Q: How does a small helical binder cover a surface where oily and aromatic side chains lie among polar and positively charged ones? That is the problem at this site on the probable Fe(2+)-trafficking protein from Acidovorax ebreus.

The target is: MARTVHCIKLGKEAEGLDFAPYPGDLGKRIYDNVSKQAWADWIKHQTMLVNENRLNLADARARQYLARQMENHFFGSGADAAAGYVPPSA

The starting minibinder is: DELMNYINKITGTEDKKIMLKYFREEMIVLKRLVREALEEESKEKKEEKKEDLLFFAYFFKDLFDLHFDGSPEHKNMMRQFLSLIKILEN

Here is the predicted structure of the unmutated complex.
């Protein structure tokens, strides 16, 4: 049975996710507060961040960057526009 | 990393049939890596591997859901991703 959440991005009730889409506390916050539609929009943005910043997701620092962007997108002032990541020195 | 290579391939293609091929291939790799992580005897190394794999499983699942929602392949592939996630979150 589909669940409904008050989506903080849409500002209205909408179909929620079937399970937490991200591990940990951040995932639980998203599960409770973000609709499927808003999550899909974030995934498109996340893909853009990965591609335009050439993130290596095997690197934990890149994953941390994405988690911060996700948290800012839903709960803060917003995610970067694709040019905010500085890769770690290799 | 094998999984990061698949992310680059998937995000770099416009053809859904080619994209589906890449998703099927990365699913095989993901299942193998999950099995290897579960065979790890060191609790610390096992948890580290499971955390890394959990991130990739969610990332691939969310990306697949974005591109293939409503497709005939959606239910089966989503079930496979969710099964791996359940194992990794155990």
């Amino acid at each position: 049975m589909a669940r409904t959440v008050h989506c903080i991005k849409l500002g209205k009730e909408a179909e929620g996710l079937d399970f937490a889409p991200y591990p940990g506390d951040l995932g639980k916050r998203i599960y409770d507060n973000v609709s499927k539609q808003a999550w899909a929009d974030w995934i498109k943005h996340q893909t853009m961040l990965v591609n335009e910043n050439r993130l290596n997701l095997a690197d934990a620092r890149a994953r941390q960057y994405l988690a911060r962007q996700m948290e800012n997108h839903f709960f803060g002032s917003g995610a970067d526009a694709a040019a905010g990541y500085v890769p770690p020195s290799a | 990393d094998e999984l990061m290579n698949y992310i680059n391939k998937i995000t770099g293609t416009e053809d859904k049939k080619i994209m589906l091929k890449y998703f099927r291939e990365e699913m095989i790799v993901l299942k193998r890596l999950v099995r290897e992580a579960l065979e790890e005897e060191s609790k610390e190394k096992k948890e580290e591997k499971k955390e890394d794999l959990l991130f990739f499983a969610y990332f691939f699942k969310d990306l697949f859901d974005l591109h293939f929602d409503g497709s005939p392949e959606h239910k089966n592939m989503m079930r496979q991703f969710l099964s791996l996630i359940k194992i990794l979150e155990n």

A: The structures and outcomes discussed here are computed predictions, plausible but unconfirmed by measurement. Each step makes one mutation in the binder and is compared with the baseline, the best design so far.

Q: What happens on changing tyrosine 58 to alanine, in helix 3?

A: It comes out behind in the prediction. Tyr58 lies against the target's Pro21, Tyr22 and Pro23 and hydrogen-bonds to the backbone of Ala20 in the same loop. With alanine the binder cannot be placed reliably, which suggests that the ring helps seat it.

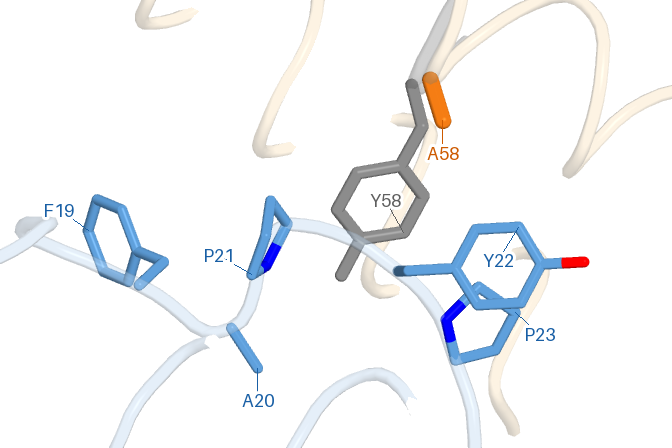
Tyrosine 58 to alanine, with the old side chain gray, the new one orange and target residues Phe19 through Pro23 blue. Each close-up shows one of several predicted models, with close polar atoms joined by dashes; the text follows the consensus of the predictions, so the two can differ.

Q: And aspartate 52 to glutamate, in the same helix?

A: The modelled interaction gets stronger, so Glu52 joins the baseline. Aspartate forms a salt bridge with the target's Arg63, whereas glutamate rests against both Arg63 and Ala58. Binder Phe55 also gains contact with target Leu66. The extra methylene may allow a closer fit while preserving the charge.

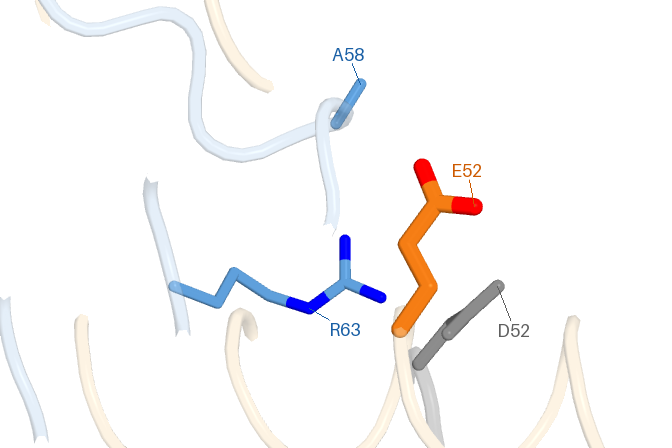
Aspartate 52 to glutamate, beside target Ala58 and Arg63.

Q: What about phenylalanine 59 to glutamine?

A: That falls far behind in the prediction. Phe59, on helix 3, presses against the target's Gln46, Val50 and Leu57, and the variant has no dependable docking arrangement. A polar amide is probably a poor substitute on this largely oily patch.

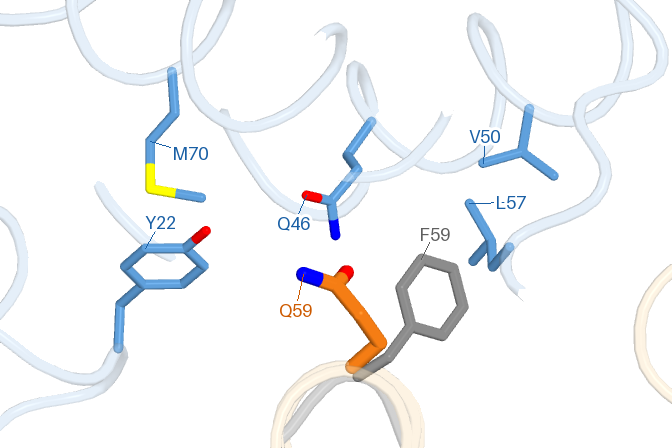
Phenylalanine 59 to glutamine, laid onto the earlier design's pose, near target Gln46, Val50 and Leu57.

Q: How does phenylalanine 55 to leucine fare, one turn away?

A: The modelled interaction gets weaker. Phe55 reaches the target's Tyr22, Leu57, Arg63 and Leu66. Leucine keeps Tyr22 and Arg63 and adds Pro23, but misses both leucines, and binder Glu52 slips off Arg63. The broader ring seems necessary to span this surface.

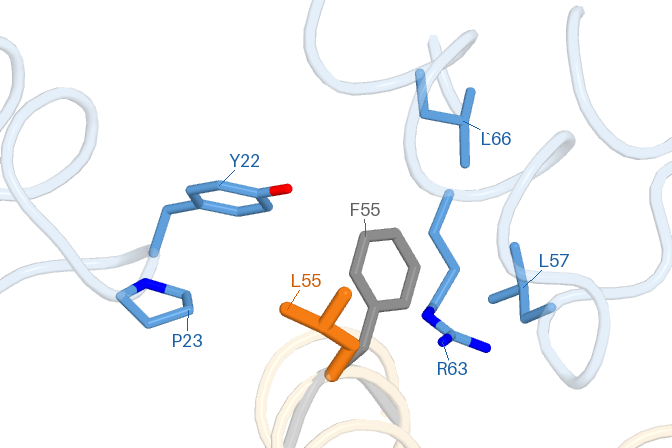
Phenylalanine 55 to leucine, among target Tyr22, Pro23, Leu57, Arg63 and Leu66.

Q: What comes of aspartate 62 to glycine?

A: It comes out ahead in the prediction and is carried forward. Asp62, on helix 3, sits against the target's Trp39 and Ile43, while glycine only grazes Ile43. Taking a charge away from nonpolar groups may be worth more than the lost contact, since a carboxylate is costly to strip of water.

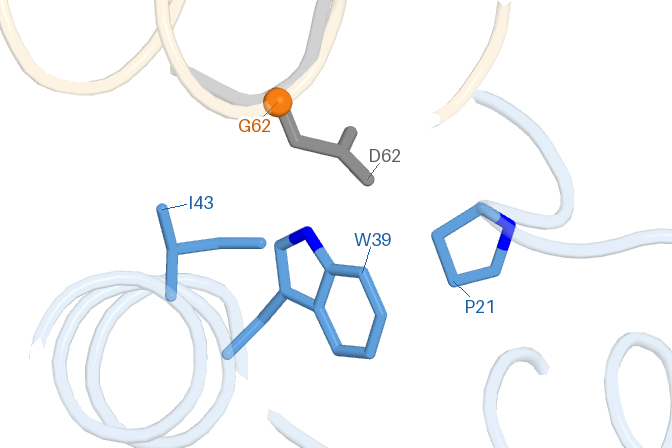
Aspartate 62 to glycine, facing target Pro21, Trp39 and Ile43.

Q: And glutamate 51 to lysine, also in helix 3?

A: This step weakens the modelled interaction. In the baseline, Glu51 makes a salt bridge with the target's Arg63. Lysine finds no lasting partner, and its positive charge is probably unwelcome beside the arginine.

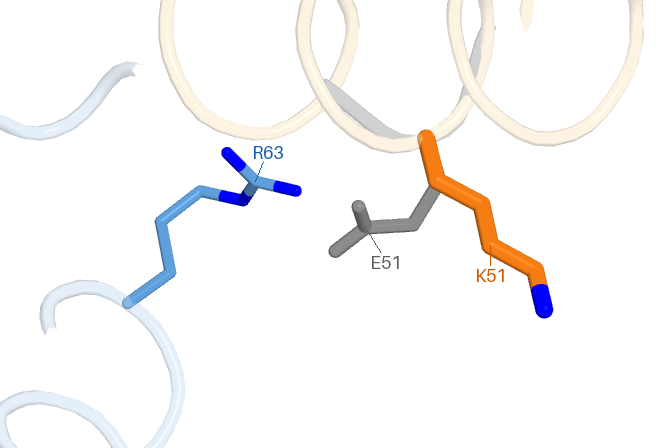
Glutamate 51 to lysine, with target Arg63.

Q: What does phenylalanine 59 to leucine do?

A: The modelled interaction gets much weaker. Where the ring fits against the target's Gln46, Val50 and Leu57, leucine just brushes Gln46 and Leu57. Binder Glu51 also loses its bridge to target Arg63. Being hydrophobic is apparently not enough here without the ring's size and shape.

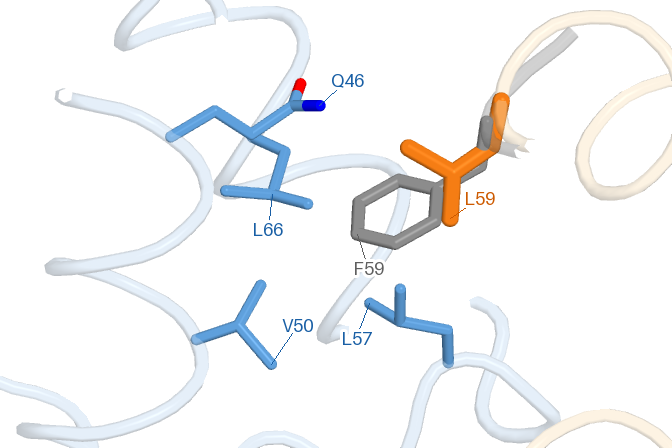
Phenylalanine 59 to leucine, near target Gln46, Val50, Leu57 and Leu66.

Q: How about the binder's own leucine 66 to aspartate?

A: The prediction puts it behind. This helix 3 leucine covers Ala40, Ile43 and Lys44 on a target helix. Aspartate keeps only Lys44, and although they form a salt bridge, that seems too little to repay the lost nonpolar contact.

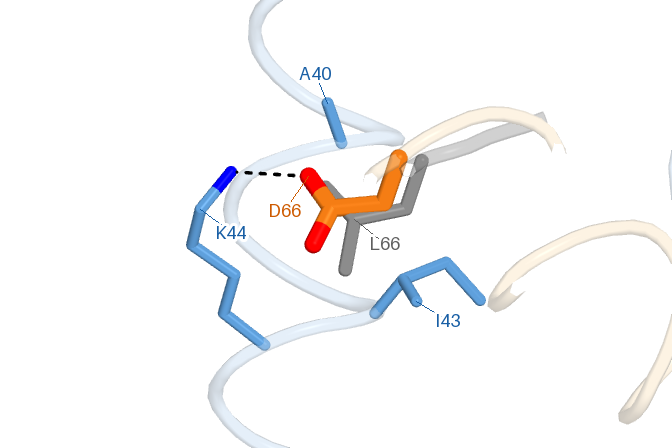
Leucine 66 to aspartate, opposite target Ala40, Ile43 and Lys44.

Q: And aspartate 1 to serine, at the binder's amino terminus?

A: The modelled interaction gets stronger, and Ser1 enters the baseline. Both residues only skim the target's Ala58, so the contacts do not explain the gain.

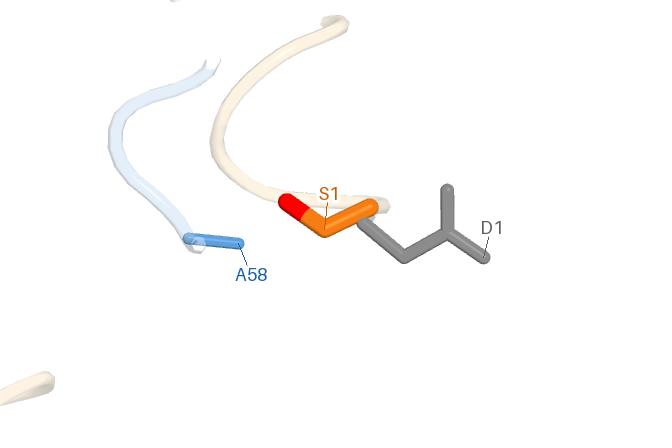
Aspartate 1 to serine, near target Ala58.

Q: What follows from aspartate 69 to glutamate, in the loop after helix 3?

A: It comes out about level in the prediction, so Asp69 stays. Aspartate hardly reaches the target's Lys36, while glutamate forms a salt bridge with it. Competition from water may leave that pairing with little net value.

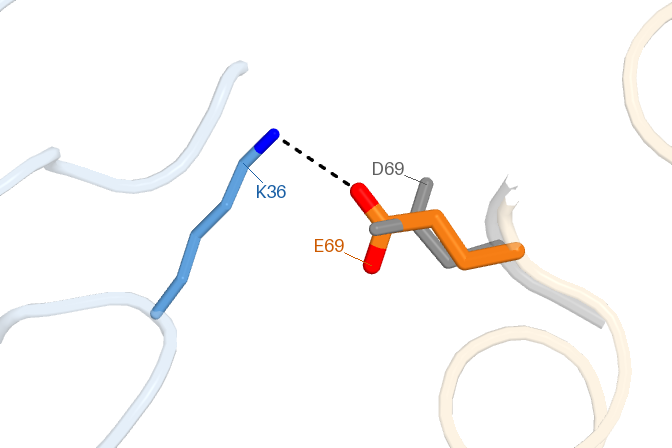
Aspartate 69 to glutamate, with target Lys36.

Q: What about leucine 66 to glutamate?

A: It lands behind in the prediction. Glutamate retains the leucine's contacts with target Ile43 and Lys44 but loses Ala40. Both acids fall short despite the nearby lysine, which points to a preference for a nonpolar side chain.

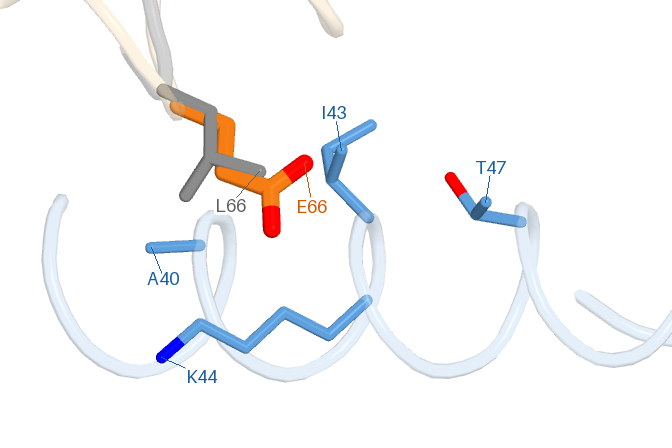
Leucine 66 to glutamate, beside target Ala40, Ile43, Lys44 and Thr47.

Q: Over in helix 1, how does isoleucine 7 to methionine do?

A: The modelled interaction weakens. Isoleucine makes glancing contact with the target's Leu57, and methionine settles against Val50 instead. These contacts offer no clear reason for the loss.

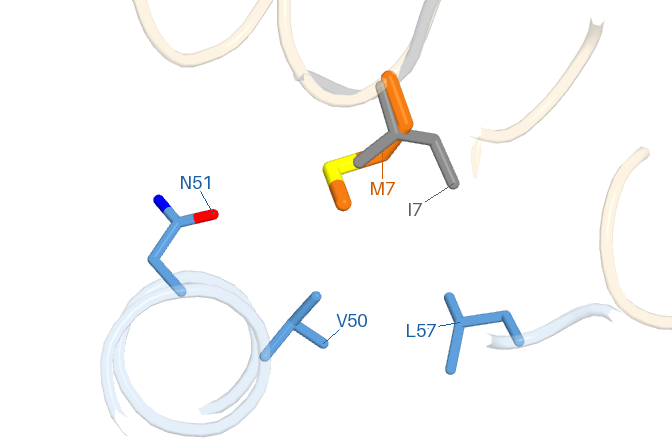
Isoleucine 7 to methionine, near target Val50, Asn51 and Leu57.

Q: What does phenylalanine 59 to glutamine do on the present baseline?

A: Again it comes out far behind in the prediction. Of the ring's contacts with target Gln46, Val50 and Leu57, only a faint one with Gln46 survives. The mutations adopted in between evidently do not make up for the missing ring.

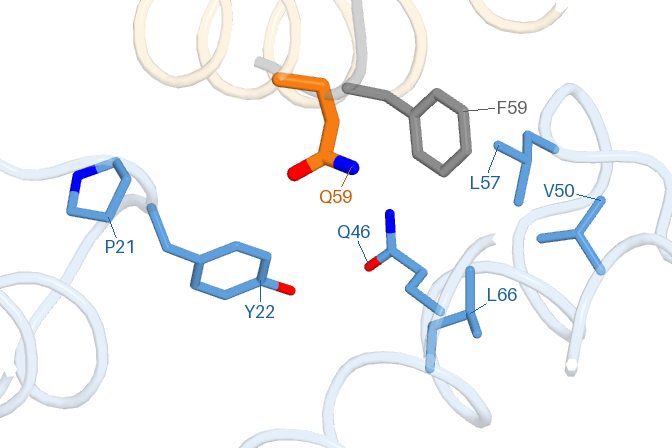
Phenylalanine 59 to glutamine, among target residues including Gln46, Val50 and Leu57.

Q: And glutamate 52 to aspartate, restoring the starting residue?

A: The modelled interaction gets weaker. Aspartate forms a salt bridge with the target's Arg63 but gives up Ala58. Meanwhile binder Glu51 loses its own bridge to Arg63, and binder Phe55 loses target Tyr22 and Leu66. The shorter acid may claim the arginine at its neighbors' expense.

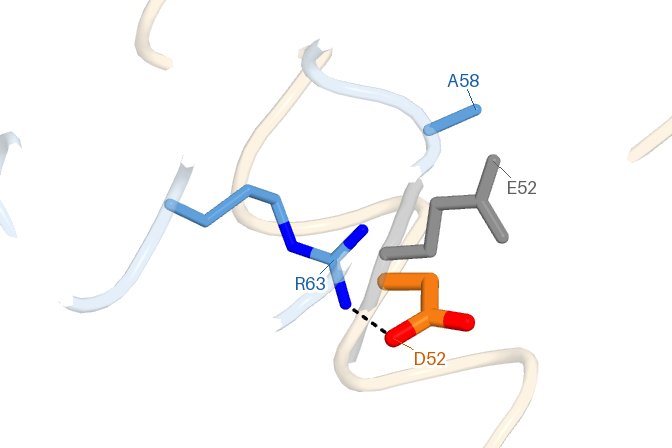
Glutamate 52 to aspartate, beside target Ala58 and Arg63.

Q: How about isoleucine 7 to glutamate?

A: The prediction is essentially unchanged, and Ile7 remains. A light touch on the target's Leu57 gives way to light touches on Val50 and Asn51. Binder Thr11 gains a hydrogen bond to target Asn51 while binder Phe59 loses target Val50, so the effects may cancel.

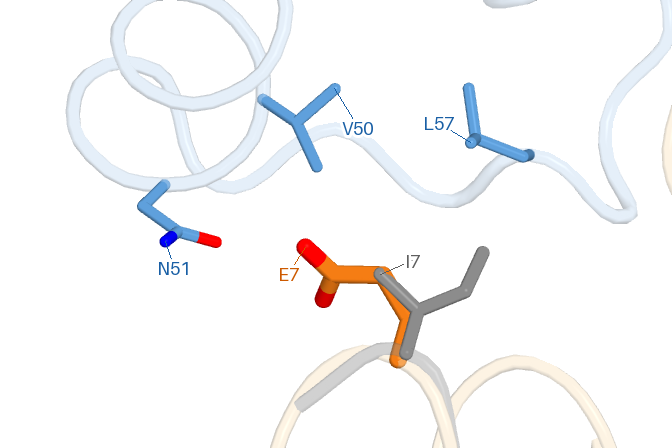
Isoleucine 7 to glutamate, near target Val50, Asn51 and Leu57.

Q: What happens with glycine 62 to asparagine?

A: The two roughly tie in the prediction, and the baseline keeps glycine. Glycine scarcely meets the target's Ile43, whereas asparagine lies against Trp39 and Ile43 and hydrogen-bonds to Trp39 and the backbone of Pro21. That these contacts bring no net gain fits the idea that what matters here is shedding aspartate's charge.

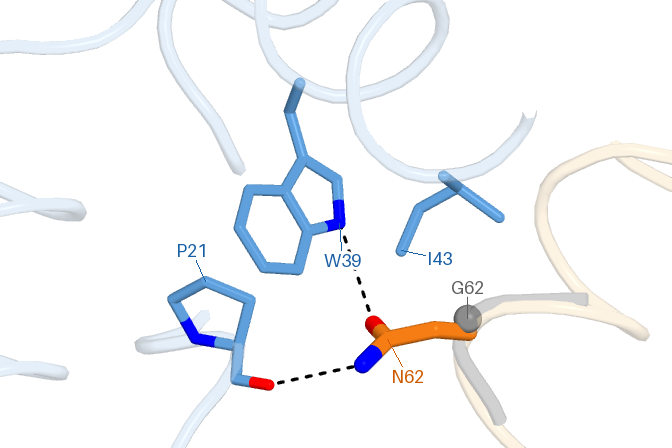
Glycine 62 to asparagine, facing target Pro21, Trp39 and Ile43.

Q: And asparagine 76 to serine, in helix 4?

A: The modelled interaction holds about steady, and the mutation is not kept. Neither residue has a persistent contact with the target, which probably explains the indifference.

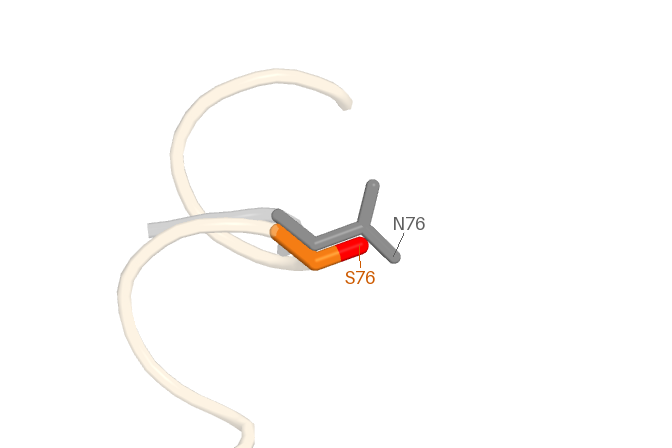
Asparagine 76 to serine, with no target residue close enough to be drawn.

Q: What does tyrosine 58 to isoleucine do?

A: It comes out behind in the prediction. Tyr58 spans the target's Pro21, Tyr22 and Pro23, but isoleucine reaches only Tyr22. A new contact between binder Lys61 and target Phe19 does not compensate. Aromatic faces stack well on proline rings, which may be why neither alanine nor isoleucine matches tyrosine.

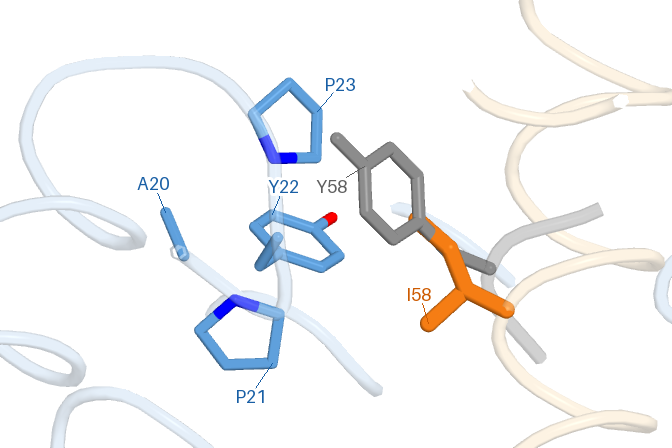
Tyrosine 58 to isoleucine, along target Ala20, Pro21, Tyr22 and Pro23.

Q: Which design is best overall?

A: The one combining aspartate 1 to serine, aspartate 52 to glutamate and aspartate 62 to glycine. It comes out far ahead of the start in the prediction, and its interface is modelled with confidence.

Its sequence is: SELMNYINKITGTEDKKIMLKYFREEMIVLKRLVREALEEESKEKKEEKKEELLFFAYFFKGLFDLHFDGSPEHKNMMRQFLSLIKILEN

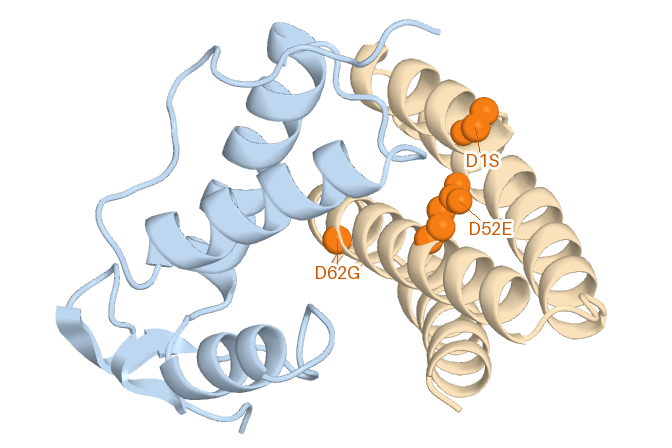
The whole final complex, with the target pale blue, the binder pale orange and the side chains that differ from the start as orange spheres.

Q: So what does this target want from a binder?

A: The predictions favor an aromatic face on helix 3. Binder Phe59, against target Gln46, Val50 and Leu57, suffers most from replacement. Tyr58 covers the target's Pro21 to Pro23, and Phe55 spans its Tyr22, Leu57, Arg63 and Leu66. Further along, binder position 66 does better with leucine than with either acid. The binder's Met4, Thr11, Leu54, Phe56 and Leu82 also make contact, though no step tests them.

Near the target's Arg63, the predictions favor glutamate at binder positions 51 and 52. Position 62 does better uncharged, as glycine or asparagine, and position 1 prefers serine to aspartate for no evident reason. They disfavor trading those three rings for smaller or polar side chains, putting a positive charge at 51, and giving up nonpolar contact to gain a salt bridge.